# Fitting a nanobody to a charged strand on SPO16

This site on human SPO16 (Protein SPO16 homolog) mixes acidic, basic and aromatic side chains on a β-strand and its neighbouring loops and helices. Covering such a surface strips water from polar groups, so a binder must offer them new partners while also matching their shape.

Target sequence: MAESGKEKIKWTTTIIISSSLKSYEVATALENRSHKVRYSDSVENGSIIFSLSGVAFLLMDTKECLLSTEEIFLAKIEKFINIHQNSFLVLSAALHGPEEWKLMFRIQQRFLGCNLRILPVHNTVNAINLMCTIAKTTSKPYIDSICYRMITAKAYIIEQSPVWKTLQKIKLNSDSVNPN

Starting nanobody, 125 residues: AVQLQASGGGFVQPGGSLRLSCAASGFSFSSYAMGWFRQAPGKEREFVSAISNSGRTTWYADSVKGRFTISRDNSKNTVYLQMNSLRAEDTATYYCAKDGFEIVYTKYENDYDYWGQGTQVTVSS

Structure prediction before any mutation:
Amino acid sequence: MAESGKEKIKWTTTIIISSSLKSYEVATALENRSHKVRYSDSVENGSIIFSLSGVAFLLMDTKECLLSTEEIFLAKIEKFINIHQNSFLVLSAALHGPEEWKLMFRIQQRFLGCNLRILPVHNTVNAINLMCTIAKTTSKPYIDSICYRMITAKAYIIEQSPVWKTLQKIKLNSDSVNPN
Amino acid sequence: AVQLQASGGGFVQPGGSLRLSCAASGFSFSSYAMGWFRQAPGKEREFVSAISNSGRTTWYADSVKGRFTISRDNSKNTVYLQMNSLRAEDTATYYCAKDGFEIVYTKYENDYDYWGQGTQVTVSS
């Protein structure tokens, strides 16, 4: 969306990040892009949620996945996609070789038919650029200031609620921010 | 009504220690992050430290990192700031503040909706 009057105003938004990422480069880099970064102890480790865009990203390191049991990382992904209607898995590796390709294929097969998109990246800069691009293309700029605190609080409460599965009313939509 | 009562300030020599307490009432304490801010004479109020509602995550301004420790006791509705190795530049009125949003927290001052009256900390030879 073009900025009015060729002025210095950039697209900025509000992002909820898992506290597990507080010390990580990704949080600092998002703040350096003038986005308002909020933290939560209660979202899944590795979560980056663009609440006003209706997209959610789960950041996972392939080396960590390959060192853990398949059951553990698949369960984490399953929990994430059951909460977030428009889910992205950001799969990070310095090189995506045969083992990383096998991991990605396994995940794709396990979640075939689910609303999950897998984004292989090499580094934090890749991840940030891709996440922000996706979130920007789905956002509506007029929503940020009116609903920010209420949308953030409701999204968090809903995600922690046992009723979350029945109240997933937040949708990704290029035309609007989902109510509630 | 939300009330935040900060205490524990006082006069201390450089290198000394103080422990601030902030007793909270009138809201569900365990649902909100808490912060400490300070204001020196003639300066803008600045962030010192924050702690998540669960107590698992903490933040510190660079100027106090390694010297100050924030903690909370949700059974006593109290947040604490342990201040060690105090310096003259730590002299300020210290305020505790409540985050305005449940479960989501930040170090940004404008997100804190209720503030205590403050407690004076003076570090001087």

Numbering runs sequentially along each chain and follows no antibody scheme. All structures and effects here are computed, so a prediction decides each outcome and nothing is measured. Each mutant is built on the running best, initially the starting nanobody.

## CDR2 and CDR3 around the target strand

With R56H+F101E, predicted binding goes down. In the starting binder, R56 in CDR2 hydrogen-bonds to the backbone of target D41, and F101 in CDR3 rests against target A153. The mutant has no reliable placement on the target. Histidine may lack the reach, or glutamate may suit a nonpolar contact poorly. Neither is kept.

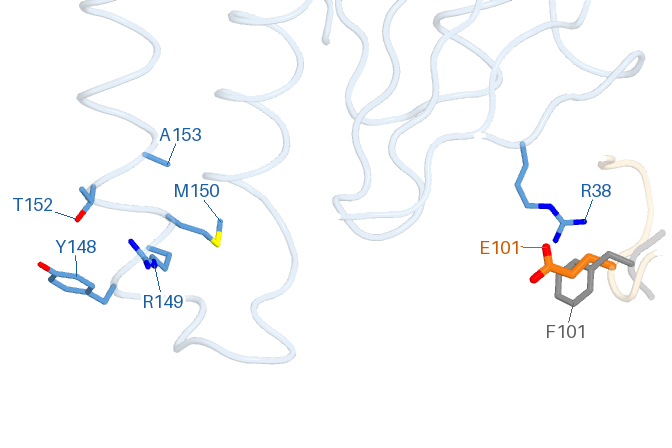
F101E near target R38, M150 and A153, with the old side chain gray, the new one orange and target residues blue. Here and below, any dashes link polar atoms that lie close in one sampled model; the discussion ignores those that don't recur across predictions.

For the F101W+Y105A variant, the modelled interface probably binds worse. Binder Y105 normally hydrogen-bonds to target S19 and D41, lies against Y39 and S40, and pairs its backbone with that of Y39. Alanine lacks both ring and hydroxyl, a plausible cost, but the mutant's placement is uncertain and the larger W101 could also contribute. The start remains the running best.

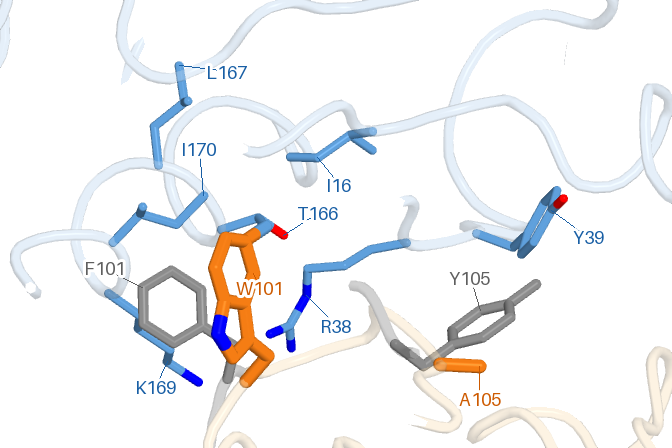
F101W+Y105A near target R38, Y39 and K169, with the old binder overlaid on the new pose.

F101Y+N110D is predicted to make the binder superior to the running best. Binder Y101 trades the contact with target A153 for packing and a hydrogen bond with target R38. Binder D110 forms a salt bridge with target K36, where asparagine has no steady partner, and binder Y108 gains contact with target V37. Both substitutions seem suited to this basic patch, and they are carried forward together.

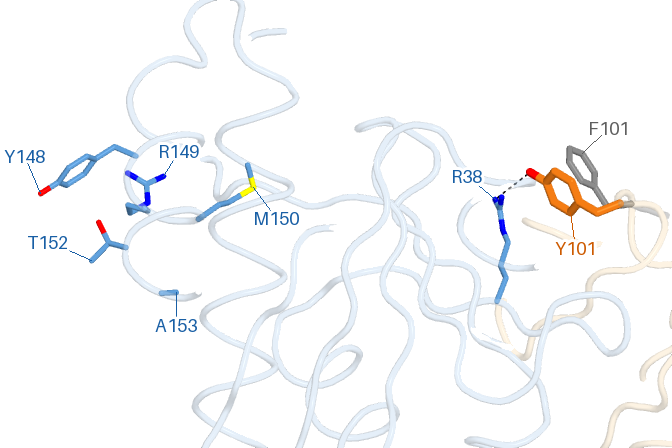
F101Y near target R38, M150 and A153.

The binder bearing Y101F+E102W is expected to stick far worse than the running best. Phenylalanine lacks the hydroxyl that Y101 offers target R38, while tryptophan replaces a glutamate with no steady target contact. No dependable bound arrangement emerges, so the lost hydroxyl cannot be separated from the added bulk or lost charge.

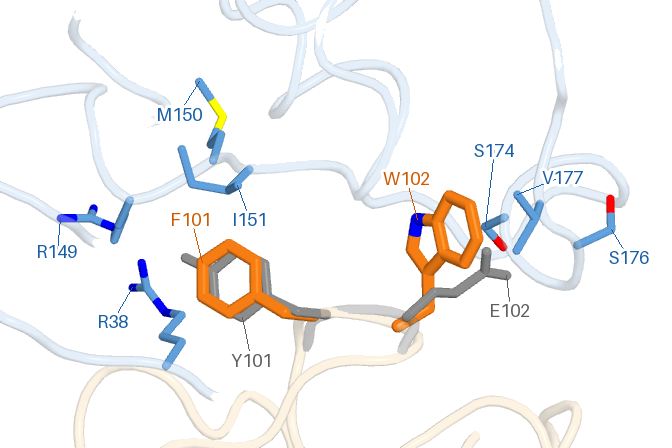
Y101F+E102W near target R38, M150 and S174, with the old binder overlaid on the new pose.

S52R+S54N appears to impair predicted binding severely. Binder S52 hydrogen-bonds to target D41, which binder S54 only grazes in the running best. A small hydroxyl fits well beside a carboxylate. Arginine offers the complementary charge but may be too long for the space, although the mutant's contacts are unresolved and N54 may share the blame.

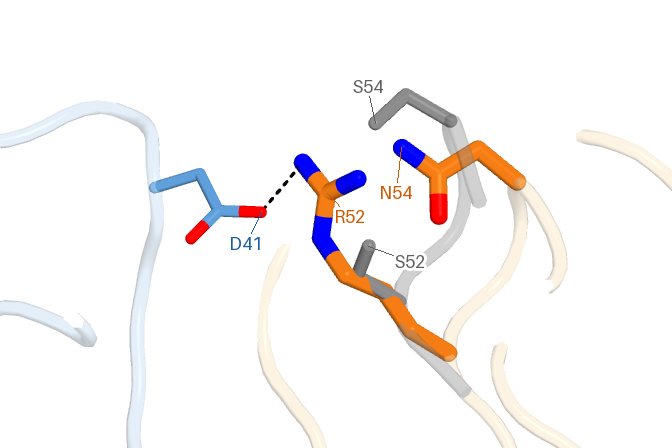
S52R+S54N beside target D41.

With Y101F+E102H introduced, the computed affinity falls sharply. The hydroxyl facing target R38 is again removed, and the binder again finds no settled position. Two different replacements for binder E102 thus give similar results, but both accompany Y101F, so either position could be responsible.

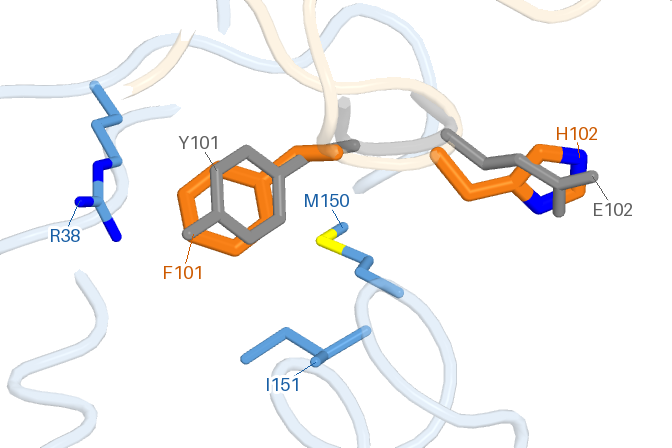
Y101F+E102H near target R38, M150 and I151, with the old binder overlaid on the new pose.

## The surface from target S19 to D41

Under W59Q+D111W, predicted binding goes down steeply. In the running best, W59 lies against target K22 and Y39, while D111 forms salt bridges with target K36 and R38. The mutant cannot be placed reliably, plausibly because it gives up an aromatic face at one position and a complementary charge at the other.

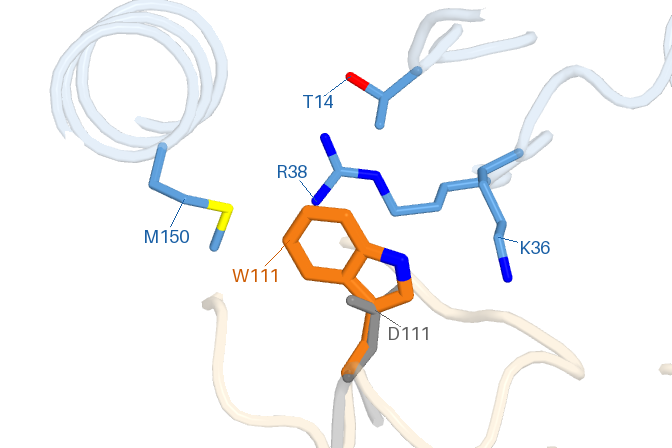
D111W near target K36 and R38, with the old binder overlaid on the new pose.

For the W59Y+G100T variant, the modelled interface binds far better. Binder Y59 keeps the packing against target K22 and Y39 and adds a hydrogen bond to E31. The binder also shifts: its I103 gains contact with target S42, and its Y101 loses the hydrogen bond to target R38. T100, like the glycine it replaces, has no steady target contact, though it may restrict the loop's shape. Neither substitution is tested alone, and both join the running best.

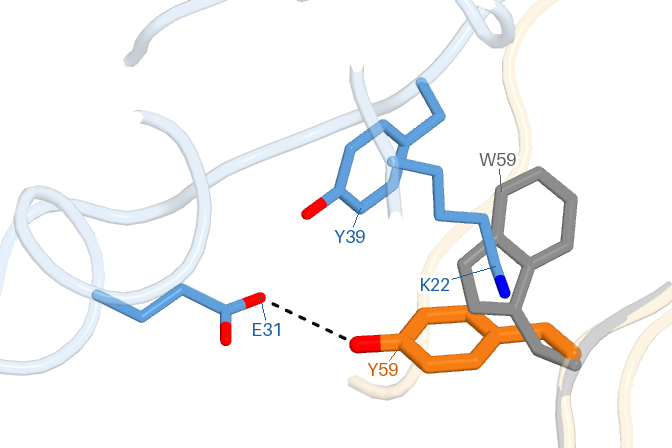
W59Y near target K22, E31 and Y39, with the old binder overlaid on the new pose.

Y108R is predicted to make the binder far inferior to the running best. Binder Y108 rests on target K36 and V37 and hydrogen-bonds to the V37 backbone. The mutant's placement is unclear, but arginine would remove the ring and bring positive charge near a target lysine, both likely costs.

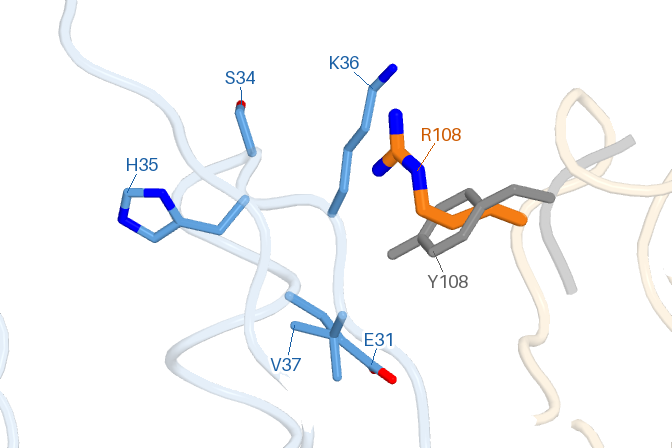
Y108R near target E31, K36 and V37.

The binder bearing T106L is expected to stick much worse than the running best. Binder T106 only brushes target V37 and R38, and the mutant yields no trustworthy arrangement, so contacts do not explain the loss. Threonine may help shape the loop that presents binder Y105 and Y108.

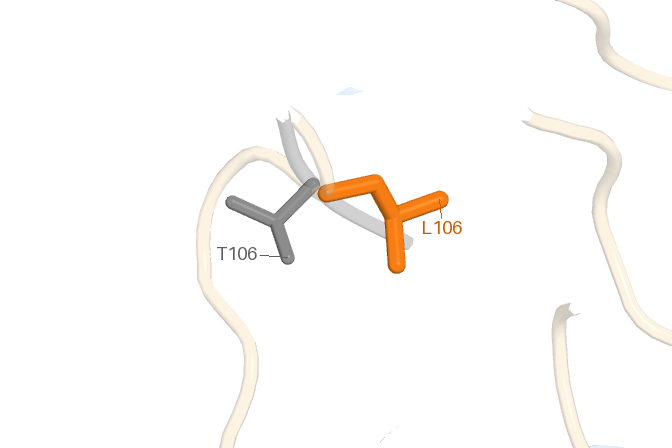
T106L, with the old binder overlaid on the new pose and no target residue close enough to draw.

T57S appears to improve predicted binding. Binder T57 presses against target S19 and hydrogen-bonds to D41, whereas S57 hydrogen-bonds to both. Removing the methyl group presumably lets the hydroxyl settle between these polar partners. S57 is carried forward.

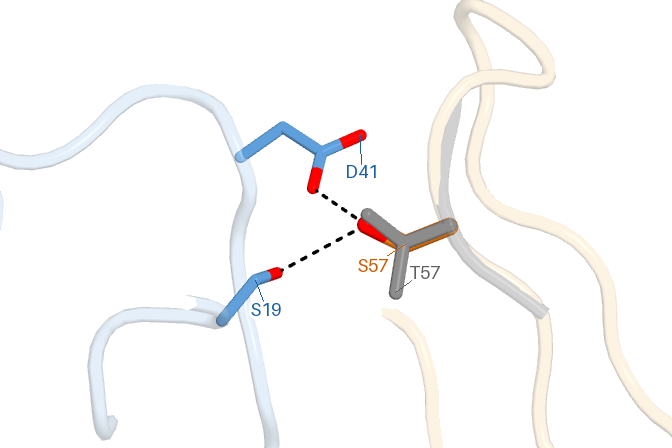
T57S beside target S19 and D41, with the old binder overlaid on the new pose.

## CDR3 and the target's C-terminal helix

With E102N introduced, the computed affinity falls. In the running best, the backbone of E102 hydrogen-bonds to target T166, whereas N102 only skims target A155, I158 and E159. Binder Y101 also loses its hold on target K169, I170 and N173. Binder I103 and V104 now meet target I158, and the binder's T58 backbone bonds to target K22, apparently without compensating. Since the T166 bond uses the binder's backbone, the glutamate side chain probably acts indirectly.

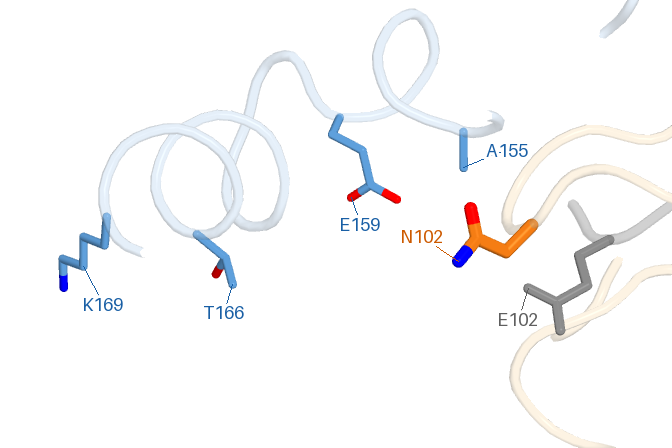
E102N near target A155, E159, T166 and K169.

With Y101D, predicted binding goes down a long way. Binder Y101 lies along target K169, I170 and N173 and hydrogen-bonds to N173. D101 instead forms a salt bridge with target R38, as does binder D99. Meanwhile, binder E102 loses target T166, and binder I103 loses target P162 and V163. The new charge pairs seem a poor exchange for broad contact with the helix.

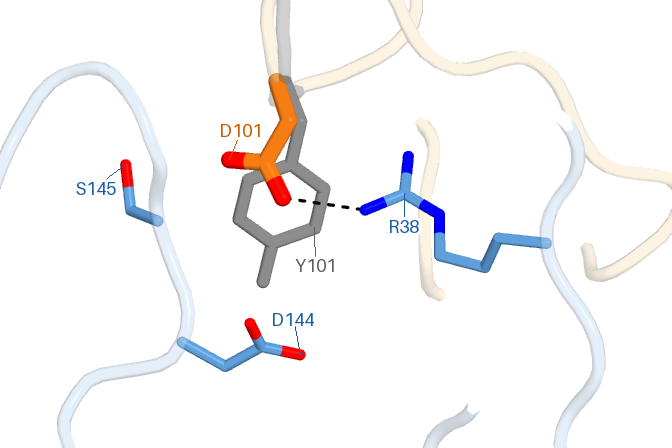
Y101D near target R38, D144 and S145, with the old binder overlaid on the new pose.

## The rings around target Y39

For the Y59T+Y105S variant, the modelled interface binds far worse. Both binder tyrosines lie against target K22 and Y39, with Y59 hydrogen-bonding to target E31 and Y105 to target S19. The mutant has no convincing bound position. Threonine and serine retain hydroxyls but probably lack the reach and packing surface of the rings, though their separate costs are unknown.

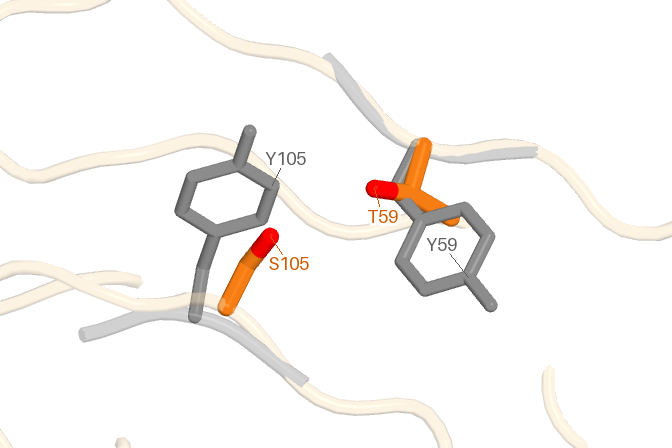
Y59T+Y105S, with the old binder overlaid on the new pose and no target residue close enough to draw.

## The whole interface

The overall best design carries T57S+W59Y+G100T+F101Y+N110D. Its interface is confidently modelled, and it is predicted to bind far better than the start.

Final sequence: AVQLQASGGGFVQPGGSLRLSCAASGFSFSSYAMGWFRQAPGKEREFVSAISNSGRSTYYADSVKGRFTISRDNSKNTVYLQMNSLRAEDTATYYCAKDTYEIVYTKYEDDYDYWGQGTQVTVSS

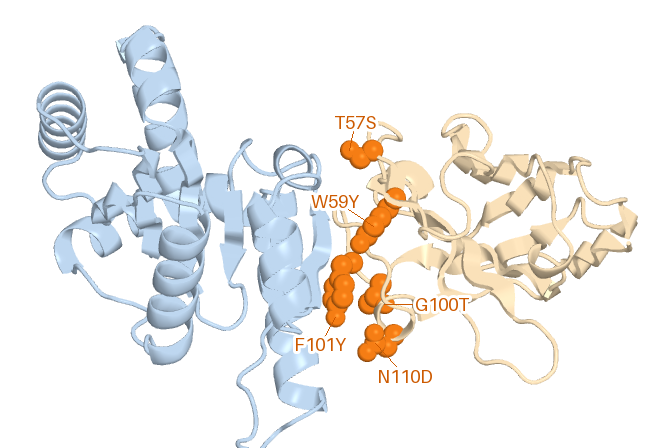
The final complex, with the target pale blue, the binder pale orange and side chains that differ from the start as orange spheres.

The predictions favor small hydroxyl side chains at binder positions 52, 54 and 57 around target D41, and tyrosines at 59 and 105 against target K22 and Y39. Along the strand, they favor binder Y108 on target V37 and aspartates at binder 110 and 111 facing the basic patch of K36 and R38. Binder Y101, E102 and I103 engage the C-terminal helix. T100 belongs to the favored combination, although its own contribution is unknown.

Single substitutions argue against aspartate at binder position 101, asparagine at 102, leucine at 106 and arginine at 108. Paired substitutions also caution against bulky residues at 52 and 111 and against removing the rings at 59 and 105. Overall, the predictions favor a binder that matches the target's charges while preserving its aromatic packing.